A histidine on one of the helices of DinB, a damage-inducible protein from Gammaproteobacteria, stood out at the site studied here, where both aromatic and acidic side chains of a 68-residue minibinder met its ring. All structures were predicted, and every judgement of binding was computed from their interfaces rather than measured.

The target sequence was: MSPVQHYLLFAEYNQRMNGQLYQTIEPLSTETINQDRGLFFQSILGTLNHLLVGDLIWLRRFGHFSERYVSLASLVSWPVPTSLSDILYRDFSELKQARESLDRLIVEWLTNEVYSEDFIHKLVYANTAGVVSERNFGALISHLFNHQTHHRGQLSTVLSQLGVDVGTTDFLLEIPDDRI

The starting binder was: SDEEREMLIFQILYLAEQLGLIPFGYDAYQAAYEILKTMSIDELREIAEELQEMLAERRGNSDDDDFF

Structure prediction before any mutation:
Amino acid sequence: MSPVQHYLLFAEYNQRMNGQLYQTIEPLSTETINQDRGLFFQSILGTLNHLLVGDLIWLRRFGHFSERYVSLASLVSWPVPTSLSDILYRDFSELKQARESLDRLIVEWLTNEVYSEDFIHKLVYANTAGVVSERNFGALISHLFNHQTHHRGQLSTVLSQLGVDVGTTDFLLEIPDDRI
Amino acid sequence: SDEEREMLIFQILYLAEQLGLIPFGYDAYQAAYEILKTMSIDELREIAEELQEMLAERRGNSDDDDFF
């Protein structure tokens, strides 16, 4: 399995889990998804927006890595986050469409534009406070997916408390069975 | 220092992109970087300070941390 194929498994898992999660949340009322549930970002809606904010911040930084990443140029049409707690989409239907579109972009980008050799290089970037970091590019992609899983875990707990089953969460489903 | 100078350059690039003063994308980002490399540290400090003020007026004291 090549390095890029490994990251594609995480991107496919991320896409499936977001699809399952949003399908599960969709029948819930606007009041329920806006209710403060004690999550770090307070509500279900706040946490879903934070996951989108996190991805947009990193994907814009990744857009500076290589001129080959032409698909990431489409981020010009996306909202620019102003804080980690920003609510980019208050309407659930718009939020769902944004999540689906961004997950398709991530899969497309990794499939067509990222090469295995990219993962040994470093990305130089500044955070919102102007602190400059230089970190391994592949590890930063891992951070993006790990961050998604962390917050989805928080949401699955809250949904379970509301009596909602999010379905199968095993990453195993994305791992090919080479006996078949 | 060379570290302070680099920090100011990347800070300016971030602020300029947030304010829409440079287009999003690899080519625009690299072109701006090459221009900023030619400037003195005093010029970079003035630019960074000005852009920080512009963004603060736009956002009104939003979070500066992108960690969670």

That histidine, His64, was contacted by Glu17 in the binder's first helix and by Tyr26 and Tyr29 in its second. The first helix also lay along the target's strands and loop from Val124 to Val132. Binder Phe24, between these helices, rested on the target's helical surface, and the terminal Phe68 reached target Phe40, Phe41, His150 and His151. Every mutation below was made in the binder.

## Trial 1: Tyr14 to Lys, Glu17 to Trp

Following Tyr14 to Lys and Glu17 to Trp, the target was predicted to be bound far worse than by the starting design. In the first helix, Tyr14 had lain against target Thr128, and Glu17 had hydrogen-bonded to target His64. The variant could not be placed reliably, so its contacts were unknown, and neither mutation could be blamed alone. Both were discarded.

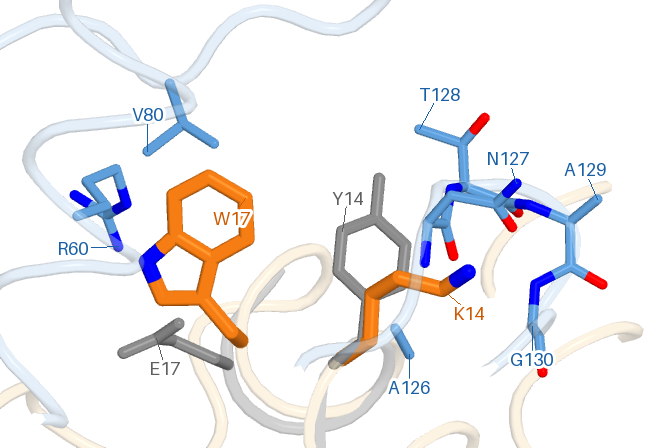
Tyr14 to Lys and Glu17 to Trp, overlaid on the earlier pose, with old side chains gray, new ones orange and target residues, including Arg60 and Thr128, blue. These views use one predicted model apiece and draw its polar contacts as dashes; the discussion ignores those that don't recur across predictions.

## Trial 2: Phe10 to Ser, Tyr29 to Leu

The variant with Phe10 to Ser and Tyr29 to Leu, modelled with the target, seemed a weaker binder than the starting design, which was retained. Phe10 had covered target Val124 and Val132, while Tyr29 had leaned on His64. Losing aromatic surface may have been responsible, but no dependable pose emerged and the mutations were not separated.

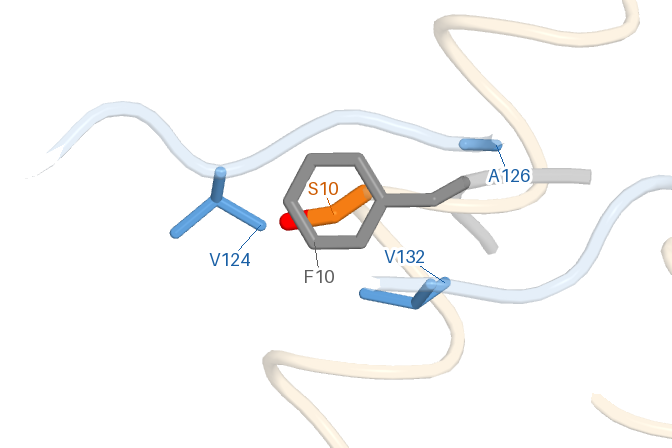
Phe10 to Ser beside target Val124, Ala126 and Val132.

## Trial 3: Phe24 to Tyr

Incorporating Phe24 to Tyr boosted predicted affinity, giving a new best design so far. The loop phenylalanine had rested on target Arg60, Ala73 and Leu75. Tyrosine lay against Arg60, Leu75 and Val76 and hydrogen-bonded to the Arg60 backbone, suggesting that its hydroxyl added a polar anchor while the ring preserved packing. Elsewhere, binder Glu17 gained a salt bridge with Arg60, although Tyr26 lost contact with target Phe65 and binder Arg59 lost its bond to the target's Thr82 backbone.

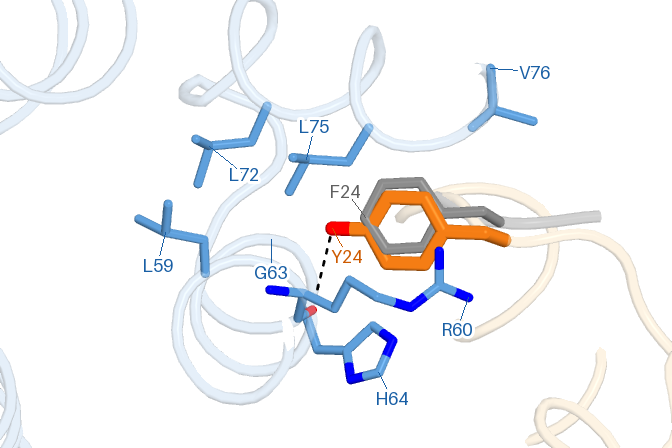
Phe24 to Tyr among target Arg60, His64, Leu72, Leu75 and Val76.

## Trial 4: Gln18 to Tyr

The Gln18 to Tyr variant was one to keep: it was predicted to bind better than the best design so far. From the first helix, glutamine had only grazed target Val80 and Pro81, whereas tyrosine settled against Val80 and Thr128. Its broad, rigid ring probably filled the space between these target segments more fully.

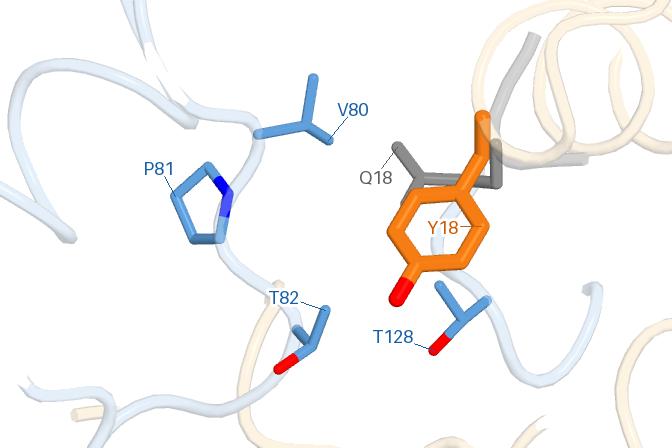
Gln18 to Tyr near target Val80, Pro81, Thr82 and Thr128.

## Trial 5: Asp65 to Gln

After Asp65 to Gln, the target was expected to be bound about as well as by the best design so far. In the binder's tail, aspartate had contacted target Asn127; glutamine merely brushed Leu84, and binder Tyr24 lost contact with target Val76. These contacts apparently mattered little, and Asp65 stayed.

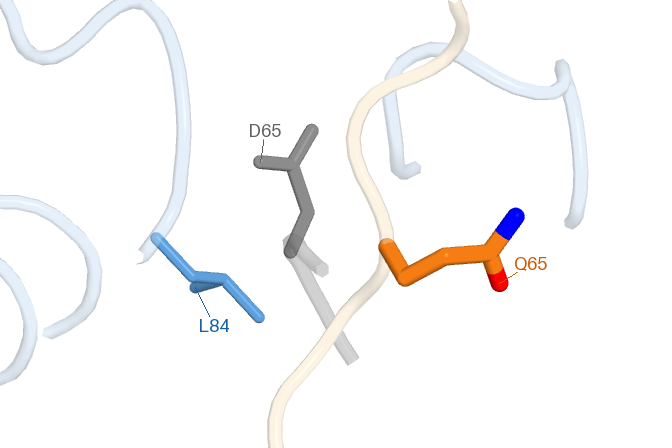
Asp65 to Gln near target Leu84, with the old binder overlaid on the new pose.

## Trial 6: Glu6 to Arg, Phe10 to Tyr

Modelled in the complex, the variant with Glu6 to Arg and Phe10 to Tyr appeared a stronger binder, and both mutations were carried forward. Glu6 had lacked a stable partner, whereas arginine formed a salt bridge with target Glu134. Tyr10 kept the ring's contact with target Val124 but not Val132.

Along the same helix, Gln11 gained contact with target Val132 and a hydrogen bond to the Gly130 backbone. Against this, binder Glu3 approached the like-charged Glu134, Tyr14 left target Asn127 and Thr128, and Tyr18 left target Val80. The new charge pair was a plausible source of the gain, but neither mutation was tested alone.

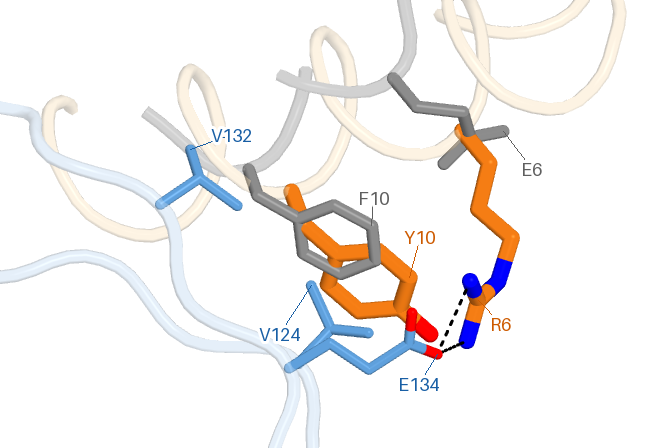
Glu6 to Arg and Phe10 to Tyr facing target Val124, Val132 and Glu134.

## Trial 7: Leu15 to Gln

Introducing Leu15 to Gln did not appreciably alter computed affinity, and it was not adopted. Both side chains reached target Gly130 from the first helix, and glutamine added a hydrogen bond to the Thr128 backbone. Binder Tyr14 also bonded to the target's Val124 backbone, but Gln11 lost its Gly130 bond and Val132 contact, so gains and losses may have cancelled.

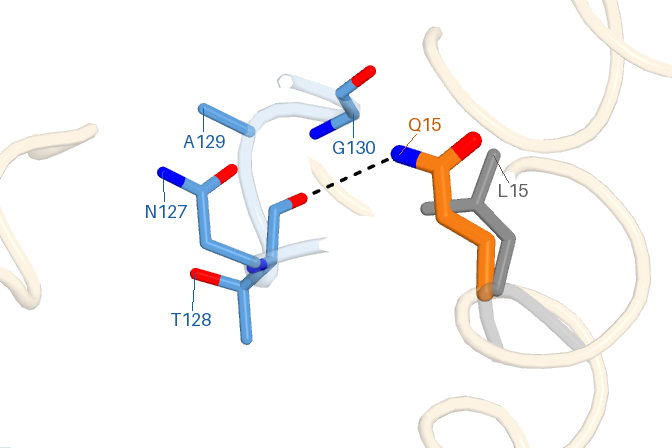
Leu15 to Gln alongside target Asn127, Thr128, Ala129 and Gly130.

## Trial 8: Asp66 to Ser

The Asp66 to Ser variant brought neither gain nor loss in predicted binding and was set aside. The tail aspartate had formed a salt bridge with target Arg61, while serine only skimmed Asn127, Thr128 and Ala129. Binder Phe68 also lost contact with target Phe41. A charge pair on a possibly mobile tail may have been worth little.

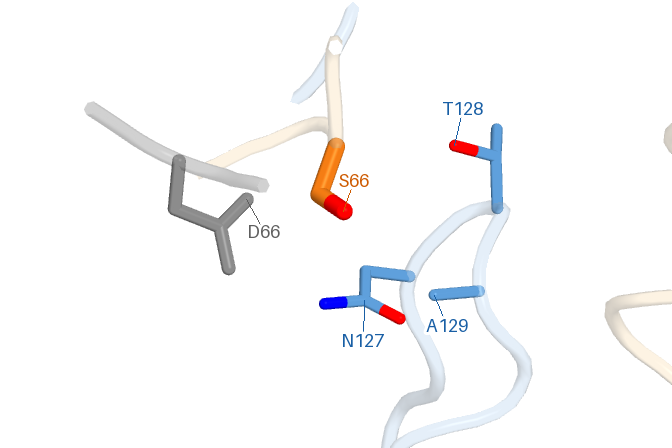
Asp66 to Ser near target Asn127, Thr128 and Ala129, with the old binder overlaid on the new pose.

## Trial 9: Phe67 to Tyr

Following Phe67 to Tyr, the target was predicted to be bound about as well as before, so Phe67 remained. Either ring made only glancing contact with target Leu84, and tyrosine also with Arg135. The added hydroxyl seemingly found no useful partner at this tail position.

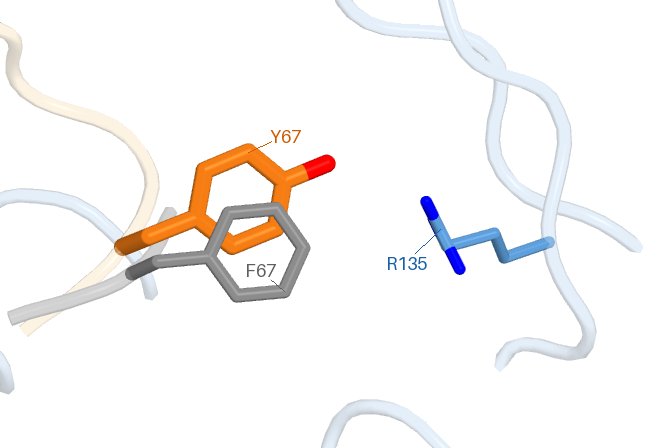
Phe67 to Tyr near target Arg135.

## Trial 10: Phe68 to Leu

The Phe68 to Leu variant, modelled with the target, seemed no different as a binder and was not retained. Phenylalanine had nestled among target Phe40, Phe41, His147, His150 and His151. Leucine still met Phe40 and Phe41, and its backbone hydrogen-bonded to His151, suggesting that a smaller hydrophobic residue could suffice at the terminus.

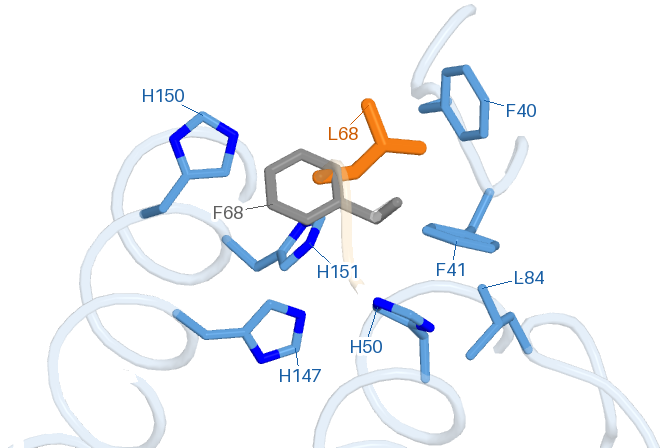
Phe68 to Leu among target Phe40, Phe41, His147, His150 and His151.

## Trial 11: Asp66 to Asn

Incorporating Asp66 to Asn left predicted affinity essentially unchanged, and aspartate was kept. The neutral amide gave up the salt bridge with target Arg61 and found no lasting partner. Binder Phe67 gained contact with target Leu84, while Phe68 lost target Phe41. As with serine, the result implied that the charge was dispensable.

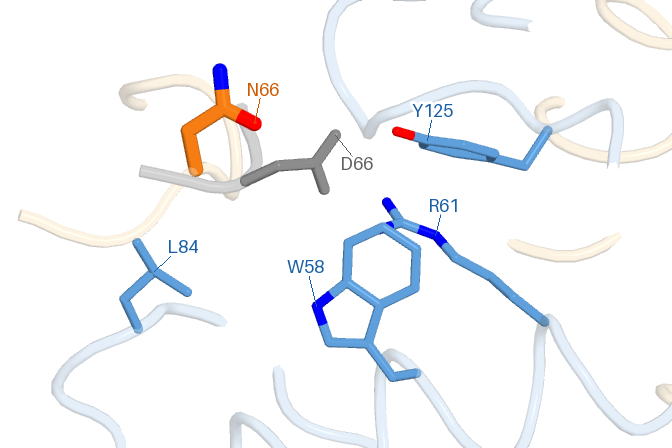
Asp66 to Asn with target Trp58, Arg61, Leu84 and Tyr125.

## Trial 12: Met7 to Leu

The Met7 to Leu variant offered no computed gain or loss in binding and went no further. Both residues lay against target Val124 and Val132 from the first helix, so this nonpolar strand surface appeared to accept either hydrophobic shape.

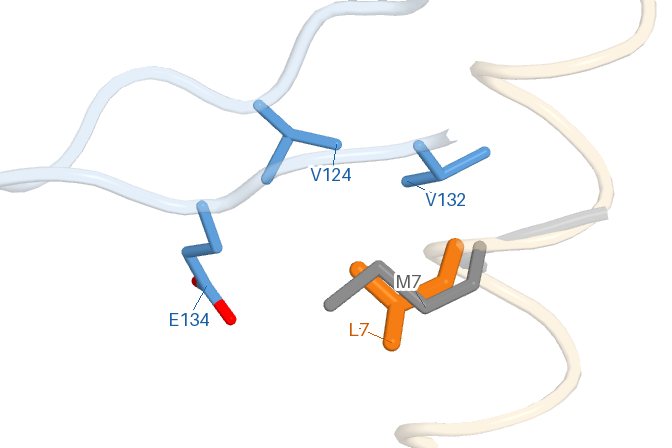
Met7 to Leu opposite target Val124, Val132 and Glu134.

## Trial 13: Arg6 to Glu, Tyr29 to Ser

After Arg6 to Glu and Tyr29 to Ser, the target was expected to be bound worse than by the best design so far, and both were rejected. The reversion removed the salt bridge with target Glu134, and serine replaced ring packing on His64 with a hydrogen bond. Binder Tyr24 also lost contact with target His64 and Leu72.

New hydrogen bonds from Tyr14 to the target's Val124 backbone and from Tyr18 to target Arg61 apparently did not compensate, nor did the separation of binder Glu3 from Glu134. Either mutation, or both, could have caused the decline.

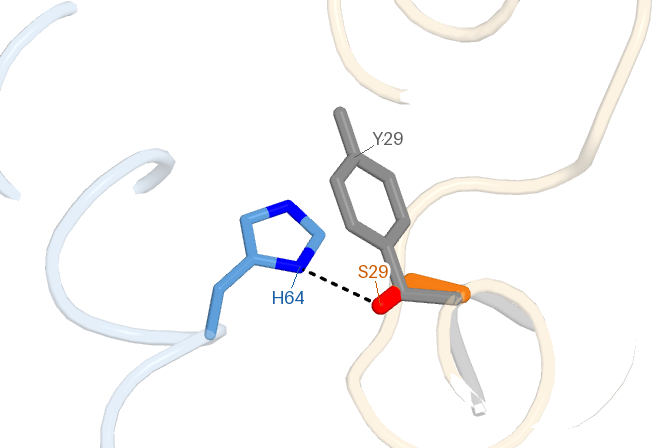
Tyr29 to Ser beside target His64.

## Trial 14: Asp63 to Phe

In the modelled complex, the Asp63 to Phe variant seemed to bind about as well as the best design so far, which stayed in place. The tail aspartate had scarcely reached target Ser83 and Thr128. Phenylalanine lay against target Ile57 and Pro81 through Leu84, its backbone bonded to Thr128, and the binder's Phe68 backbone gained a hydrogen bond to target His147. The contacts did not explain the absence of a gain.

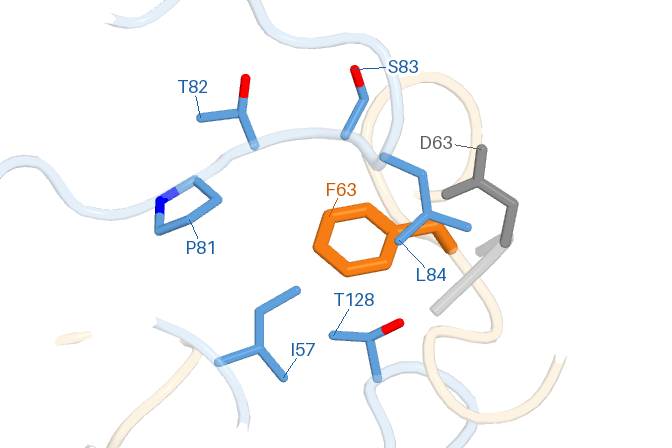
Asp63 to Phe with target Ile57, Pro81 through Leu84, and Thr128.

## Trial 15: Gln11 to Phe, Tyr26 to Thr

Introducing Gln11 to Phe and Tyr26 to Thr greatly reduced predicted affinity, and the pair was dropped. Gln11 had bonded to the target's Gly130 backbone and touched Val132, while Tyr26 had spanned target His64 through Glu67. Phenylalanine lacks the amide needed for that bond, and threonine offers much less surface than tyrosine. Either loss may have mattered, but the variant yielded no trustworthy pose.

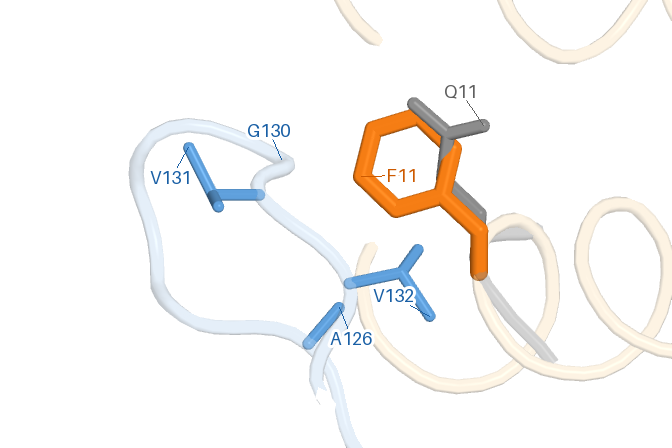
Gln11 to Phe, overlaid on the earlier pose, near target Ala126, Gly130, Val131 and Val132.

## What the predictions favored

The best design overall came from trial 6 and was predicted to bind far better than the start, with a confidently modelled interface. It combined Glu6 to Arg, Phe10 to Tyr, Gln18 to Tyr and Phe24 to Tyr.

Its sequence was: SDEERRMLIYQILYLAEYLGLIPYGYDAYQAAYEILKTMSIDELREIAEELQEMLAERRGNSDDDDFF

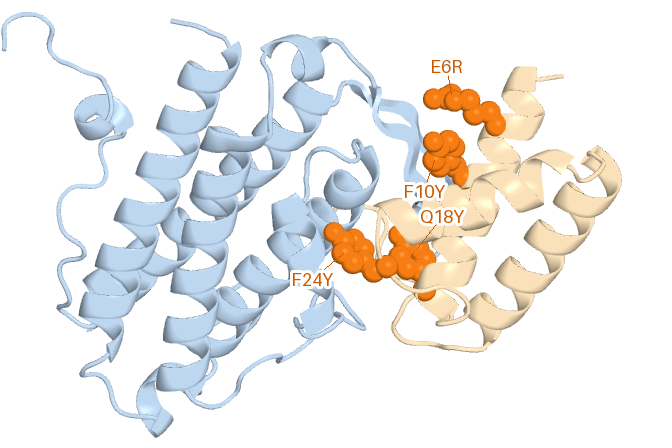
The final complex, with the target pale blue, the binder pale orange and side chains differing from the start as orange spheres.

The predictions most clearly favored tyrosine at binder positions 18 and 24, where a ring could both pack and bond to the target backbone, in the final model at Ala126 and Leu72 respectively. Binder Tyr14, Tyr26 and Tyr29 joined Tyr24 around target His64, and Glu17 paired with target Arg60. Facing the target's strands, the favored binder had methionine or leucine at position 7, a hydrogen-bonding glutamine at 11, and Arg6 together with Tyr10, opposite target Glu134 and Val124.

The tail tolerated every mutation tried but rewarded none, even when contacts were added. The changes to avoid were those replacing aromatic residues at binder positions 10, 14, 26 or 29 with nonaromatic ones: every such variant had weaker predicted binding, although each carried paired mutations whose effects could not be separated.